The target is an HTH LytTR-type domain-containing protein from Emticicia.

Target sequence: MMNTVKILHKKRVFADEIVMLKGNVNYTELHFKNGKKIILAKTLKILYSTFSEHGFFRINRSNAVNIRYLSKTLENYAVVKLVNNVELNVSRRRRKHLKEFIYETTNI

Starting antibody Fv, numbered sequentially along each chain: VH: QVQLKQSGPGLVQPGGSLSITCTVSGFSDGIDYDHWVRQSPGKGLEWLGVIEDDGDAKYNTPFTSRLSINKDNSKSQVFFKMNSLQSNDTAIYYCARMEIAEEPDSLYWGQGTLVTVSA VL: DIQMTQSPVILSVSPGERVSFSCRASQSVSSYLHWYQQRTNGSPRLLIKYATTLESGIPSRFSGSGSGTDFTLSINSVESEDIADYYCQQSSSSTRTFGAGTKLELK

Predicted structure:
Amino acid sequence: MMNTVKILHKKRVFADEIVMLKGNVNYTELHFKNGKKIILAKTLKILYSTFSEHGFFRINRSNAVNIRYLSKTLENYAVVKLVNNVELNVSRRRRKHLKEFIYETTNI
Amino acid sequence: QVQLKQSGPGLVQPGGSLSITCTVSGFSDGIDYDHWVRQSPGKGLEWLGVIEDDGDAKYNTPFTSRLSINKDNSKSQVFFKMNSLQSNDTAIYYCARMEIAEEPDSLYWGQGTLVTVSA
Amino acid sequence: DIQMTQSPVILSVSPGERVSFSCRASQSVSSYLHWYQQRTNGSPRLLIKYATTLESGIPSRFSGSGSGTDFTLSINSVESEDIADYYCQQSSSSTRTFGAGTKLELK
């Protein structure tokens, strides 16, 4: 199966086209690399459970990022910068896990 | 574009030490991982360890007591040092850089350093 | 350590033929499986990452498939420049391991 993720009953998206998930209590925004956004009436927790197998890492309560589109980290993994120049804070508890996750996703 | 150049071939006596310098040229402001891999007739390709930008290193278990990887980011150099070499350590040693950058991830290899351990 | 078993040891084919390389892991590596090409006297060259993703600059005749423990690299029409050794490598564990390789040669 190509790198797709089920987001609705009969709808799938390519995970490698999505830069990040942004949650807001009752809904989640899917941000695509081409600038497109899709809004789903699902919590970030629910969507992350599906996307986490596709290189996504939840960096804080509101955001999960696709490591594929990470351009750099700052301040010892306290901040991530994505290829679209968005900078996001990493929760203190997640920083060590983020460092390990990034290493685990290298191709050597 | 990134290029990796390794210091030249080595002849090492049994029990001796090996030092290889991998010099990285080209511009990168992403996340870098510098891996070391060797290739021998007996064991094929064998991962030895990795060092991150912050100097944090991980080693393959058999090598933890005799392998040290360090780096100097100001000189864009990675240093590989292994002690207590024996004949079965004869191999081609490679450095390899994995860059996580704005474009798709990139993996670059050094040219290899032939190391011969002879009695 | 996760053992990577490649088969066959040698593949002999004519130009234009389709070939497949097999790689089996001793335990699940999910999709964290990568394929390399190594020509005589050359360094390894990444072909396929994460089981199915073609590395930039690699010809579209190369493809990868599989997940878990069984993986395949395919060349849909072999060219003379494809004569090389091919290796699989897993990154599922912090200790990376490689297969022993498959040599591709022309008849």

All structures and binding outcomes described here were computed rather than measured.

The first variant combined heavy-chain p.Asp54Gly with light-chain p.Ser94Asn, and the modelled interface deteriorated relative to the starting design, which remained the reference. Asp54 in CDR-H2 had formed a salt bridge with target Lys99, and the backbone of Ser94 in CDR-L3 had hydrogen-bonded to target Tyr103. Losing the charge may have mattered, but the variant could not be placed reliably on the target.

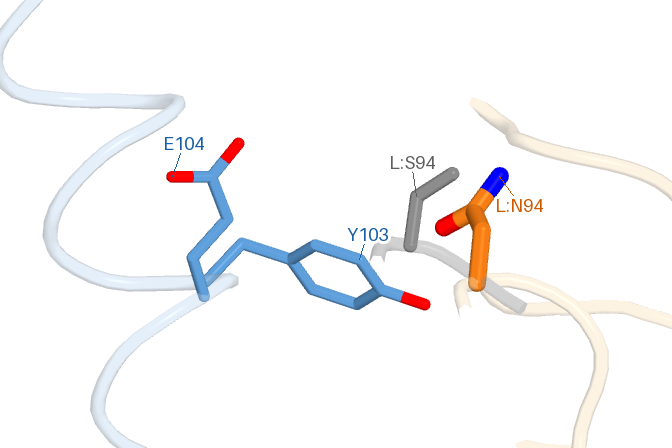
Light-chain p.Ser94Asn is shown with the old side chain in gray, the new one in orange, and target Tyr103 and Glu104 in blue. Here and below, any dashes link polar atoms that lie close in one sampled model; the text counts only contacts that most of the models share.

Heavy-chain p.Asp54Gln with light-chain p.Ser93Thr and p.Arg96Asn gave a large predicted loss. Ser93 had made no consistent contact, whereas Arg96 in CDR-L3 had hydrogen-bonded to target Tyr103, Thr106 and Ile108. Asparagine probably lacked that reach, and glutamine could not preserve the salt bridge to target Lys99. No dependable pose emerged.

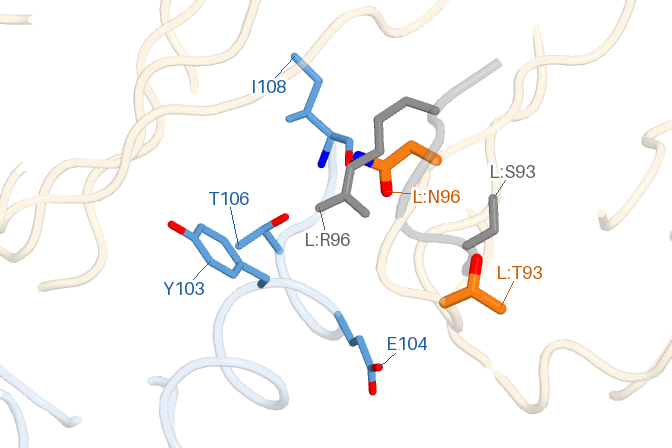
Light-chain p.Arg96Asn and p.Ser93Thr are shown with target Tyr103, Glu104, Thr106 and Ile108.

With heavy-chain p.Glu52Phe and p.Pro104Leu plus light-chain p.Ser91Arg, the modelled interface improved, and all three were carried forward. Glu52 in CDR-H2 had only grazed the target, but phenylalanine lay against its Lys99 and Tyr103. In CDR-L3, Arg91 traded serine's hydrogen bond to the target Thr106 backbone for one to the Asn107 backbone, a salt bridge with Glu104 and packing on Tyr103 and Ile108. Heavy-chain position 104 had no stable contact before or after. The ring and the charge pair were both plausible contributors.

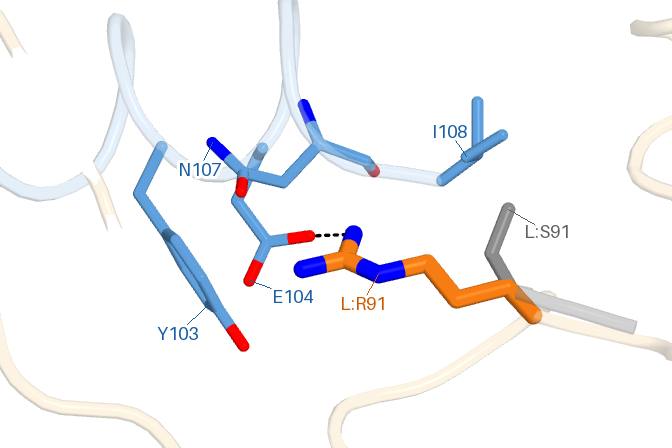
Light-chain p.Ser91Arg is shown with target Tyr103, Glu104, Asn107 and Ile108, the old binder overlaid on the new pose.

Heavy-chain p.Tyr33Ser with light-chain p.Arg96Asp was expected to hurt greatly. Tyr33 in CDR-H1 had rested on target Tyr103 and Asn107, while Arg96 had bonded to target Tyr103 and the Ile108 backbone. The variant's pose was uncertain, and either the missing ring or the reversed charge could have been responsible.

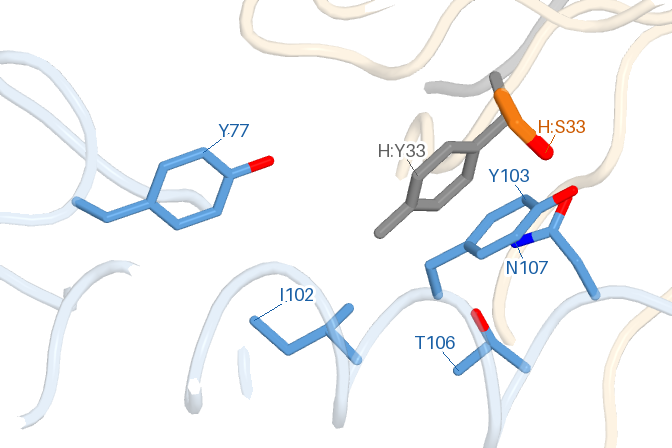
Heavy-chain p.Tyr33Ser is overlaid on the earlier pose, near target Ile102, Tyr103 and Asn107.

Two CDR-H3 mutations, heavy-chain p.Ala101Gly and p.Asp105Phe, brought a predicted gain and entered the reference. Position 101 merely brushed target Arg68 in either form. Asp105 had scarcely reached target Thr106, whereas phenylalanine packed against both Thr106 and Ile108. Covering this partly nonpolar patch seemed the likelier source of the gain, although neither mutation was tested alone.

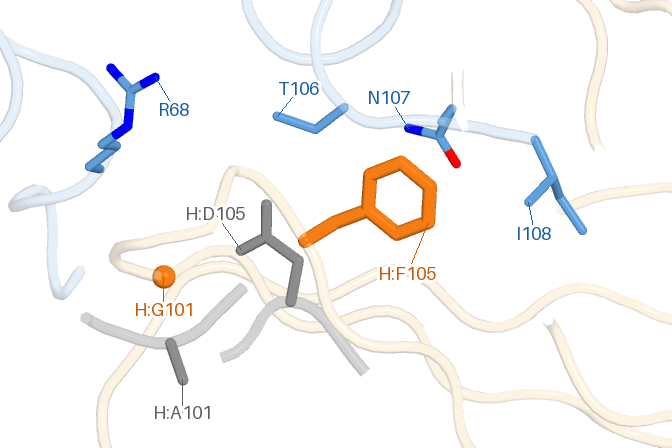
Heavy-chain p.Asp105Phe and p.Ala101Gly are shown with target Arg68, Thr106, Asn107 and Ile108.

Under heavy-chain p.Gly101Trp, the modelled interface deteriorated sharply. Tryptophan found no lasting contact, and neighbouring heavy-chain Glu102 lost its salt bridge to target Lys33 and its backbone hydrogen bond to target Arg68. Since alanine and glycine had both been accommodated, the bulky ring may have disturbed the loop.

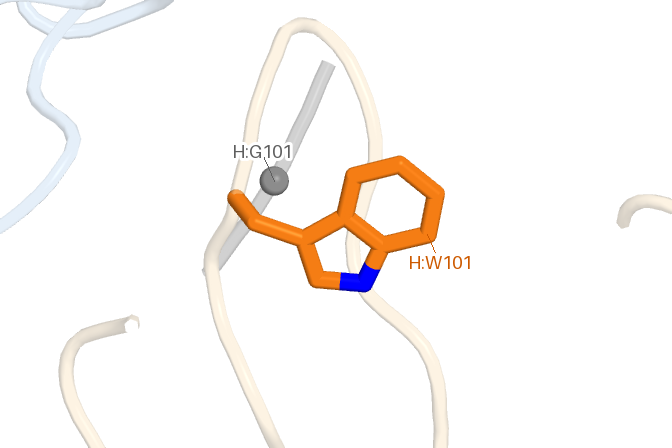
Heavy-chain p.Gly101Trp is shown with the old binder overlaid on the new pose and no target residue near enough to draw.

Pairing heavy-chain p.Val50Tyr with light-chain p.Arg96Met produced a large predicted loss and no trustworthy pose. Tyrosine may have crowded the spot where Val50 in CDR-H2 had met target Tyr103. Methionine kept much of arginine's length but could not donate its hydrogen bonds. Every Arg96 replacement had fared badly, though always alongside other mutations.

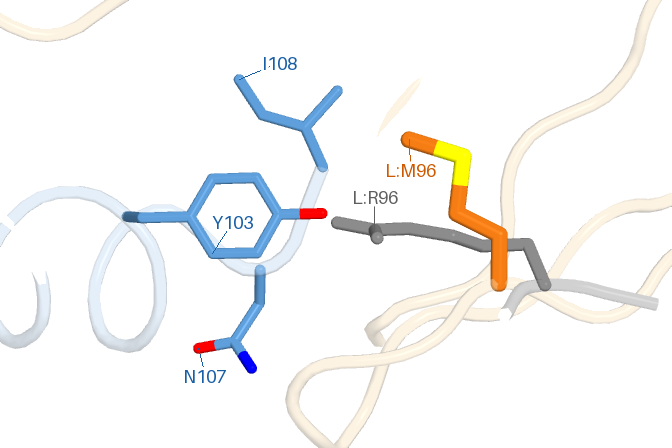
Light-chain p.Arg96Met is shown with target Tyr103, Asn107 and Ile108.

Light-chain p.Tyr50Leu and p.Arg91Asn together were expected to hurt. Leucine in CDR-L2 dropped tyrosine's hydrogen bond to the target Thr105 backbone. Asn91 still reached the target's Asn107 backbone and Ile108 but no longer engaged Glu104. Either polar loss could have explained the result.

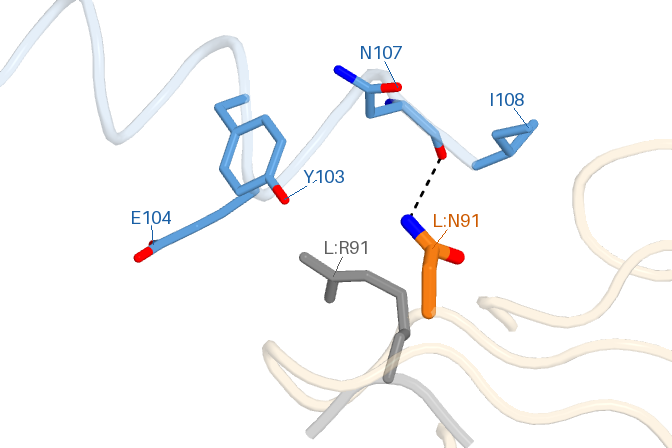
Light-chain p.Arg91Asn is shown with target Tyr103, Glu104, Asn107 and Ile108.

A predicted loss followed heavy-chain p.Lys58Tyr. Lys58 in CDR-H2 had lain against target Tyr103, and the new ring made only glancing contact with it. Lysine's flexible chain apparently fitted better than a rigid aromatic.

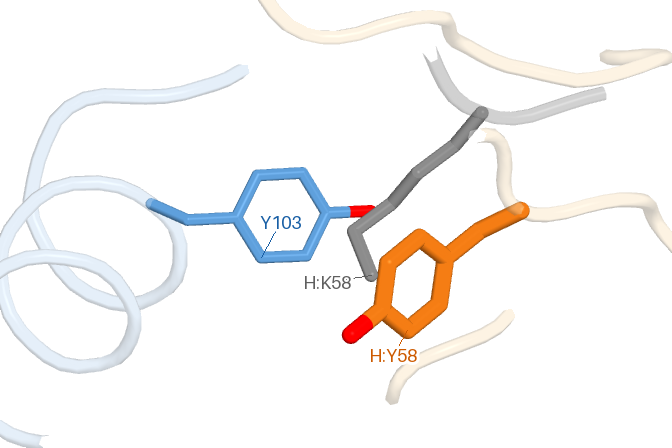
Heavy-chain p.Lys58Tyr is shown beside target Tyr103.

With heavy-chain p.Lys58Val, the modelled interface also deteriorated. The short, branched side chain hardly reached target Tyr103. Both replacements suggested that this position needed length and flexibility, and perhaps the positive charge.

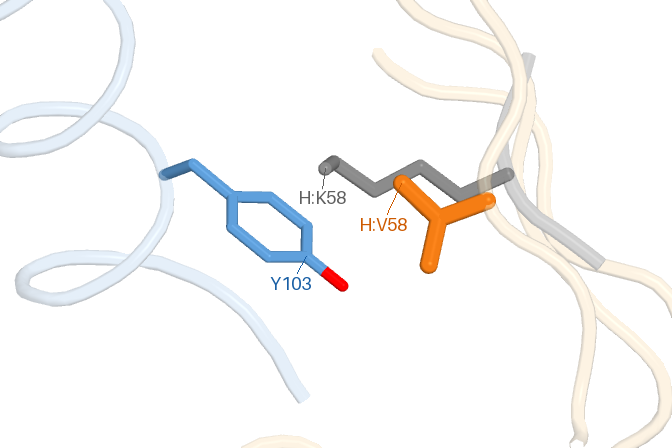
Heavy-chain p.Lys58Val is shown beside target Tyr103.

Heavy-chain p.Met98Arg with light-chain p.Tyr50His left the modelled interface about level, and the reference stood. Met98 in CDR-H3 had packed on target Thr106 and Asn107. Arginine stayed against Asn107 and hydrogen-bonded to the Thr106 backbone, while His50 lost the bond to target Thr105. These effects may have cancelled.

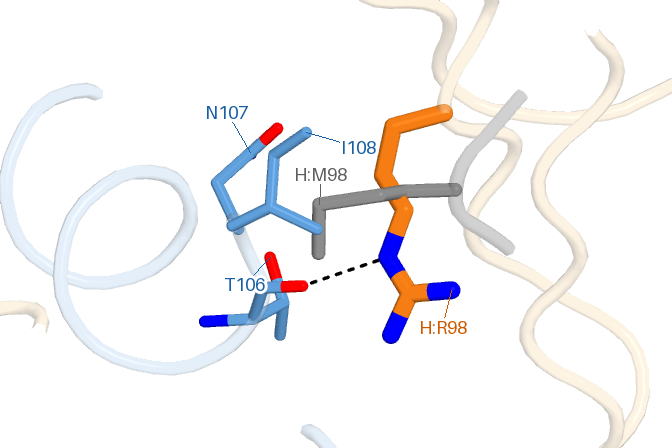
Heavy-chain p.Met98Arg is shown with target Thr106, Asn107 and Ile108.

Heavy-chain p.Met98Asn alone was expected to help and was retained. Asparagine kept methionine's contact with target Asn107 and added hydrogen bonds to the backbone of Thr106 and Ile108. A compact amide seemed to suit the exposed backbone at the target's C-terminal end, even though heavy-chain Tyr33 and Asp53 lost hydrogen bonds elsewhere.

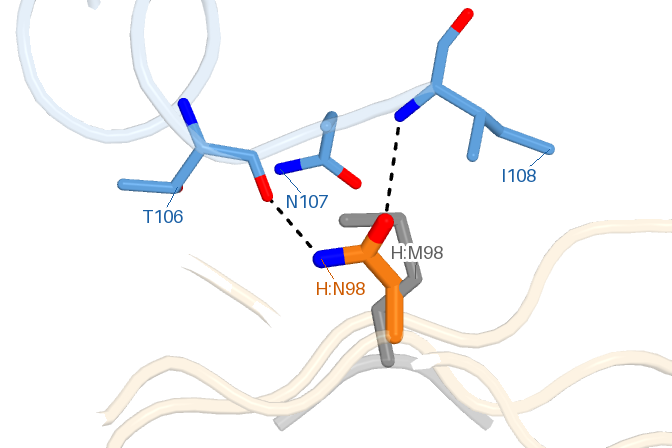
Heavy-chain p.Met98Asn is shown with target Thr106, Asn107 and Ile108.

Heavy-chain p.Ile100Thr gave a predicted gain and joined the reference. This CDR-H3 residue kept its packing on target Thr106 but let go of Arg68, which did not itself explain the gain. Elsewhere, heavy-chain Ile31 reached target Ile102, and heavy-chain Asp53 bonded to target Thr73 and Tyr77. The smaller side chain may have let the neighbouring loops settle closer.

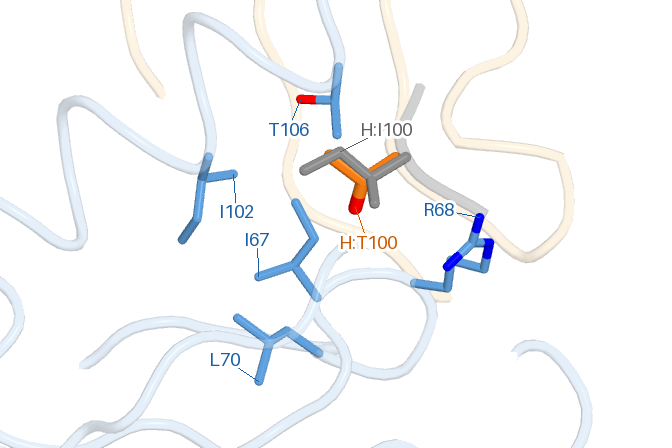
Heavy-chain p.Ile100Thr is shown with target Arg68, Leu70, Ile102 and Thr106.

The modelled interface deteriorated with heavy-chain p.Tyr33Thr. Tyrosine had spanned target Ile102, Tyr103 and Asn107, whereas threonine offered only a hydrogen bond to Asn107. Heavy-chain Ile31 also slipped off target Thr73 and Ile102. As with the earlier serine variant, a small hydroxyl-bearing residue seemed a poor substitute for the ring.

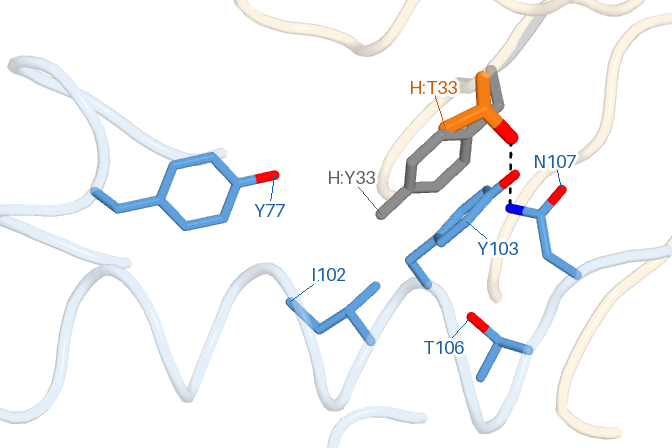
Heavy-chain p.Tyr33Thr is shown with target Ile102, Tyr103 and Asn107.

Heavy-chain p.Asp54Val and p.Asn98Val with light-chain p.Arg91Tyr led to a large predicted loss. Val54 packed on target Tyr77, Val98 on target Asn107 and Ile108, and Tyr91 on target Ile108. Gone were the salt bridges to target Lys99 and Glu104 and the bonds to the target backbone from these positions. Packing apparently could not replace those polar contacts, though the individual costs were not separated.

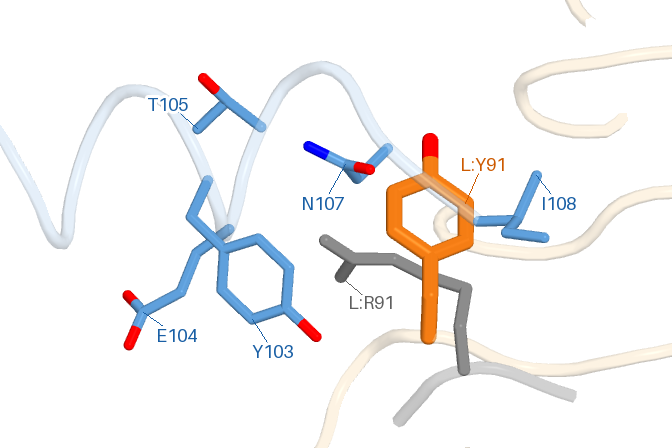
Light-chain p.Arg91Tyr is shown with target Tyr103, Glu104, Asn107 and Ile108.

Heavy-chain p.Phe52Pro was expected to hurt severely. Proline gave up the packing on target Lys99 and Tyr103, and adjacent heavy-chain Asp53 lost its bonds to target Thr73 and Tyr77. Besides removing the aromatic surface, proline may have distorted CDR-H2.

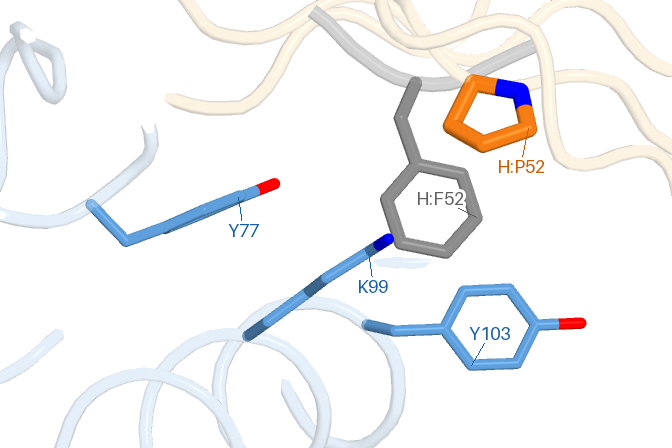
Heavy-chain p.Phe52Pro is shown with target Tyr77, Lys99 and Tyr103.

The best design carried heavy-chain p.Glu52Phe, p.Met98Asn, p.Ile100Thr, p.Ala101Gly, p.Pro104Leu and p.Asp105Phe with light-chain p.Ser91Arg. It showed a large predicted gain over the start, with a confidently modelled interface.

Final sequences: VH: QVQLKQSGPGLVQPGGSLSITCTVSGFSDGIDYDHWVRQSPGKGLEWLGVIFDDGDAKYNTPFTSRLSINKDNSKSQVFFKMNSLQSNDTAIYYCARNETGEELFSLYWGQGTLVTVSA VL: DIQMTQSPVILSVSPGERVSFSCRASQSVSSYLHWYQQRTNGSPRLLIKYATTLESGIPSRFSGSGSGTDFTLSINSVESEDIADYYCQQRSSSTRTFGAGTKLELK

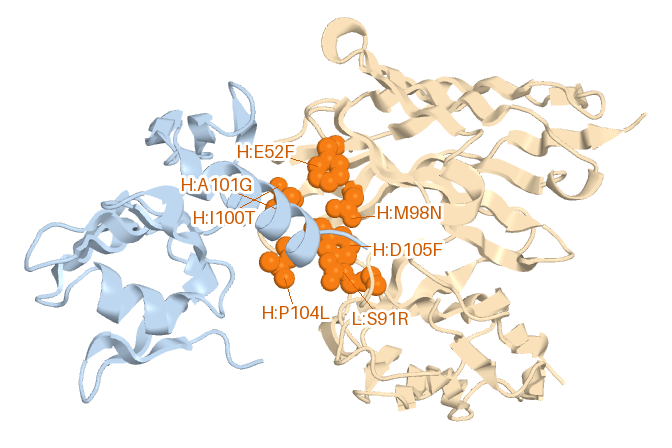
The final complex is shown with the target in pale blue, the binder in pale orange and the side chains that differ from the start as orange spheres.

The predictions favored a binder that enclosed the target's C-terminal helix and tail, from Lys99 to Ile108. Target Tyr103 was best surrounded by aromatic rings at heavy-chain 33 and 52, a compact valine at heavy-chain 50 and a flexible lysine at heavy-chain 58. Heavy-chain Phe105 covered target Thr106 and Ile108. The tail's backbone called for hydrogen-bonding side chains, supplied by heavy-chain Asn98 and light-chain Tyr50, Arg91 and Arg96. Opposite charges flanked this core: heavy-chain Asp54 and Asp56 met target Lys99, light-chain Arg91 met target Glu104, and heavy-chain Glu102 met target Lys33. Small residues were preferred at heavy-chain 100 and 101.

Single mutations argued against bulk at heavy-chain 101, threonine at 33, proline at 52, and tyrosine or valine at 58. Combined mutations argued, less directly, against giving up heavy-chain Asp54 or either light-chain arginine.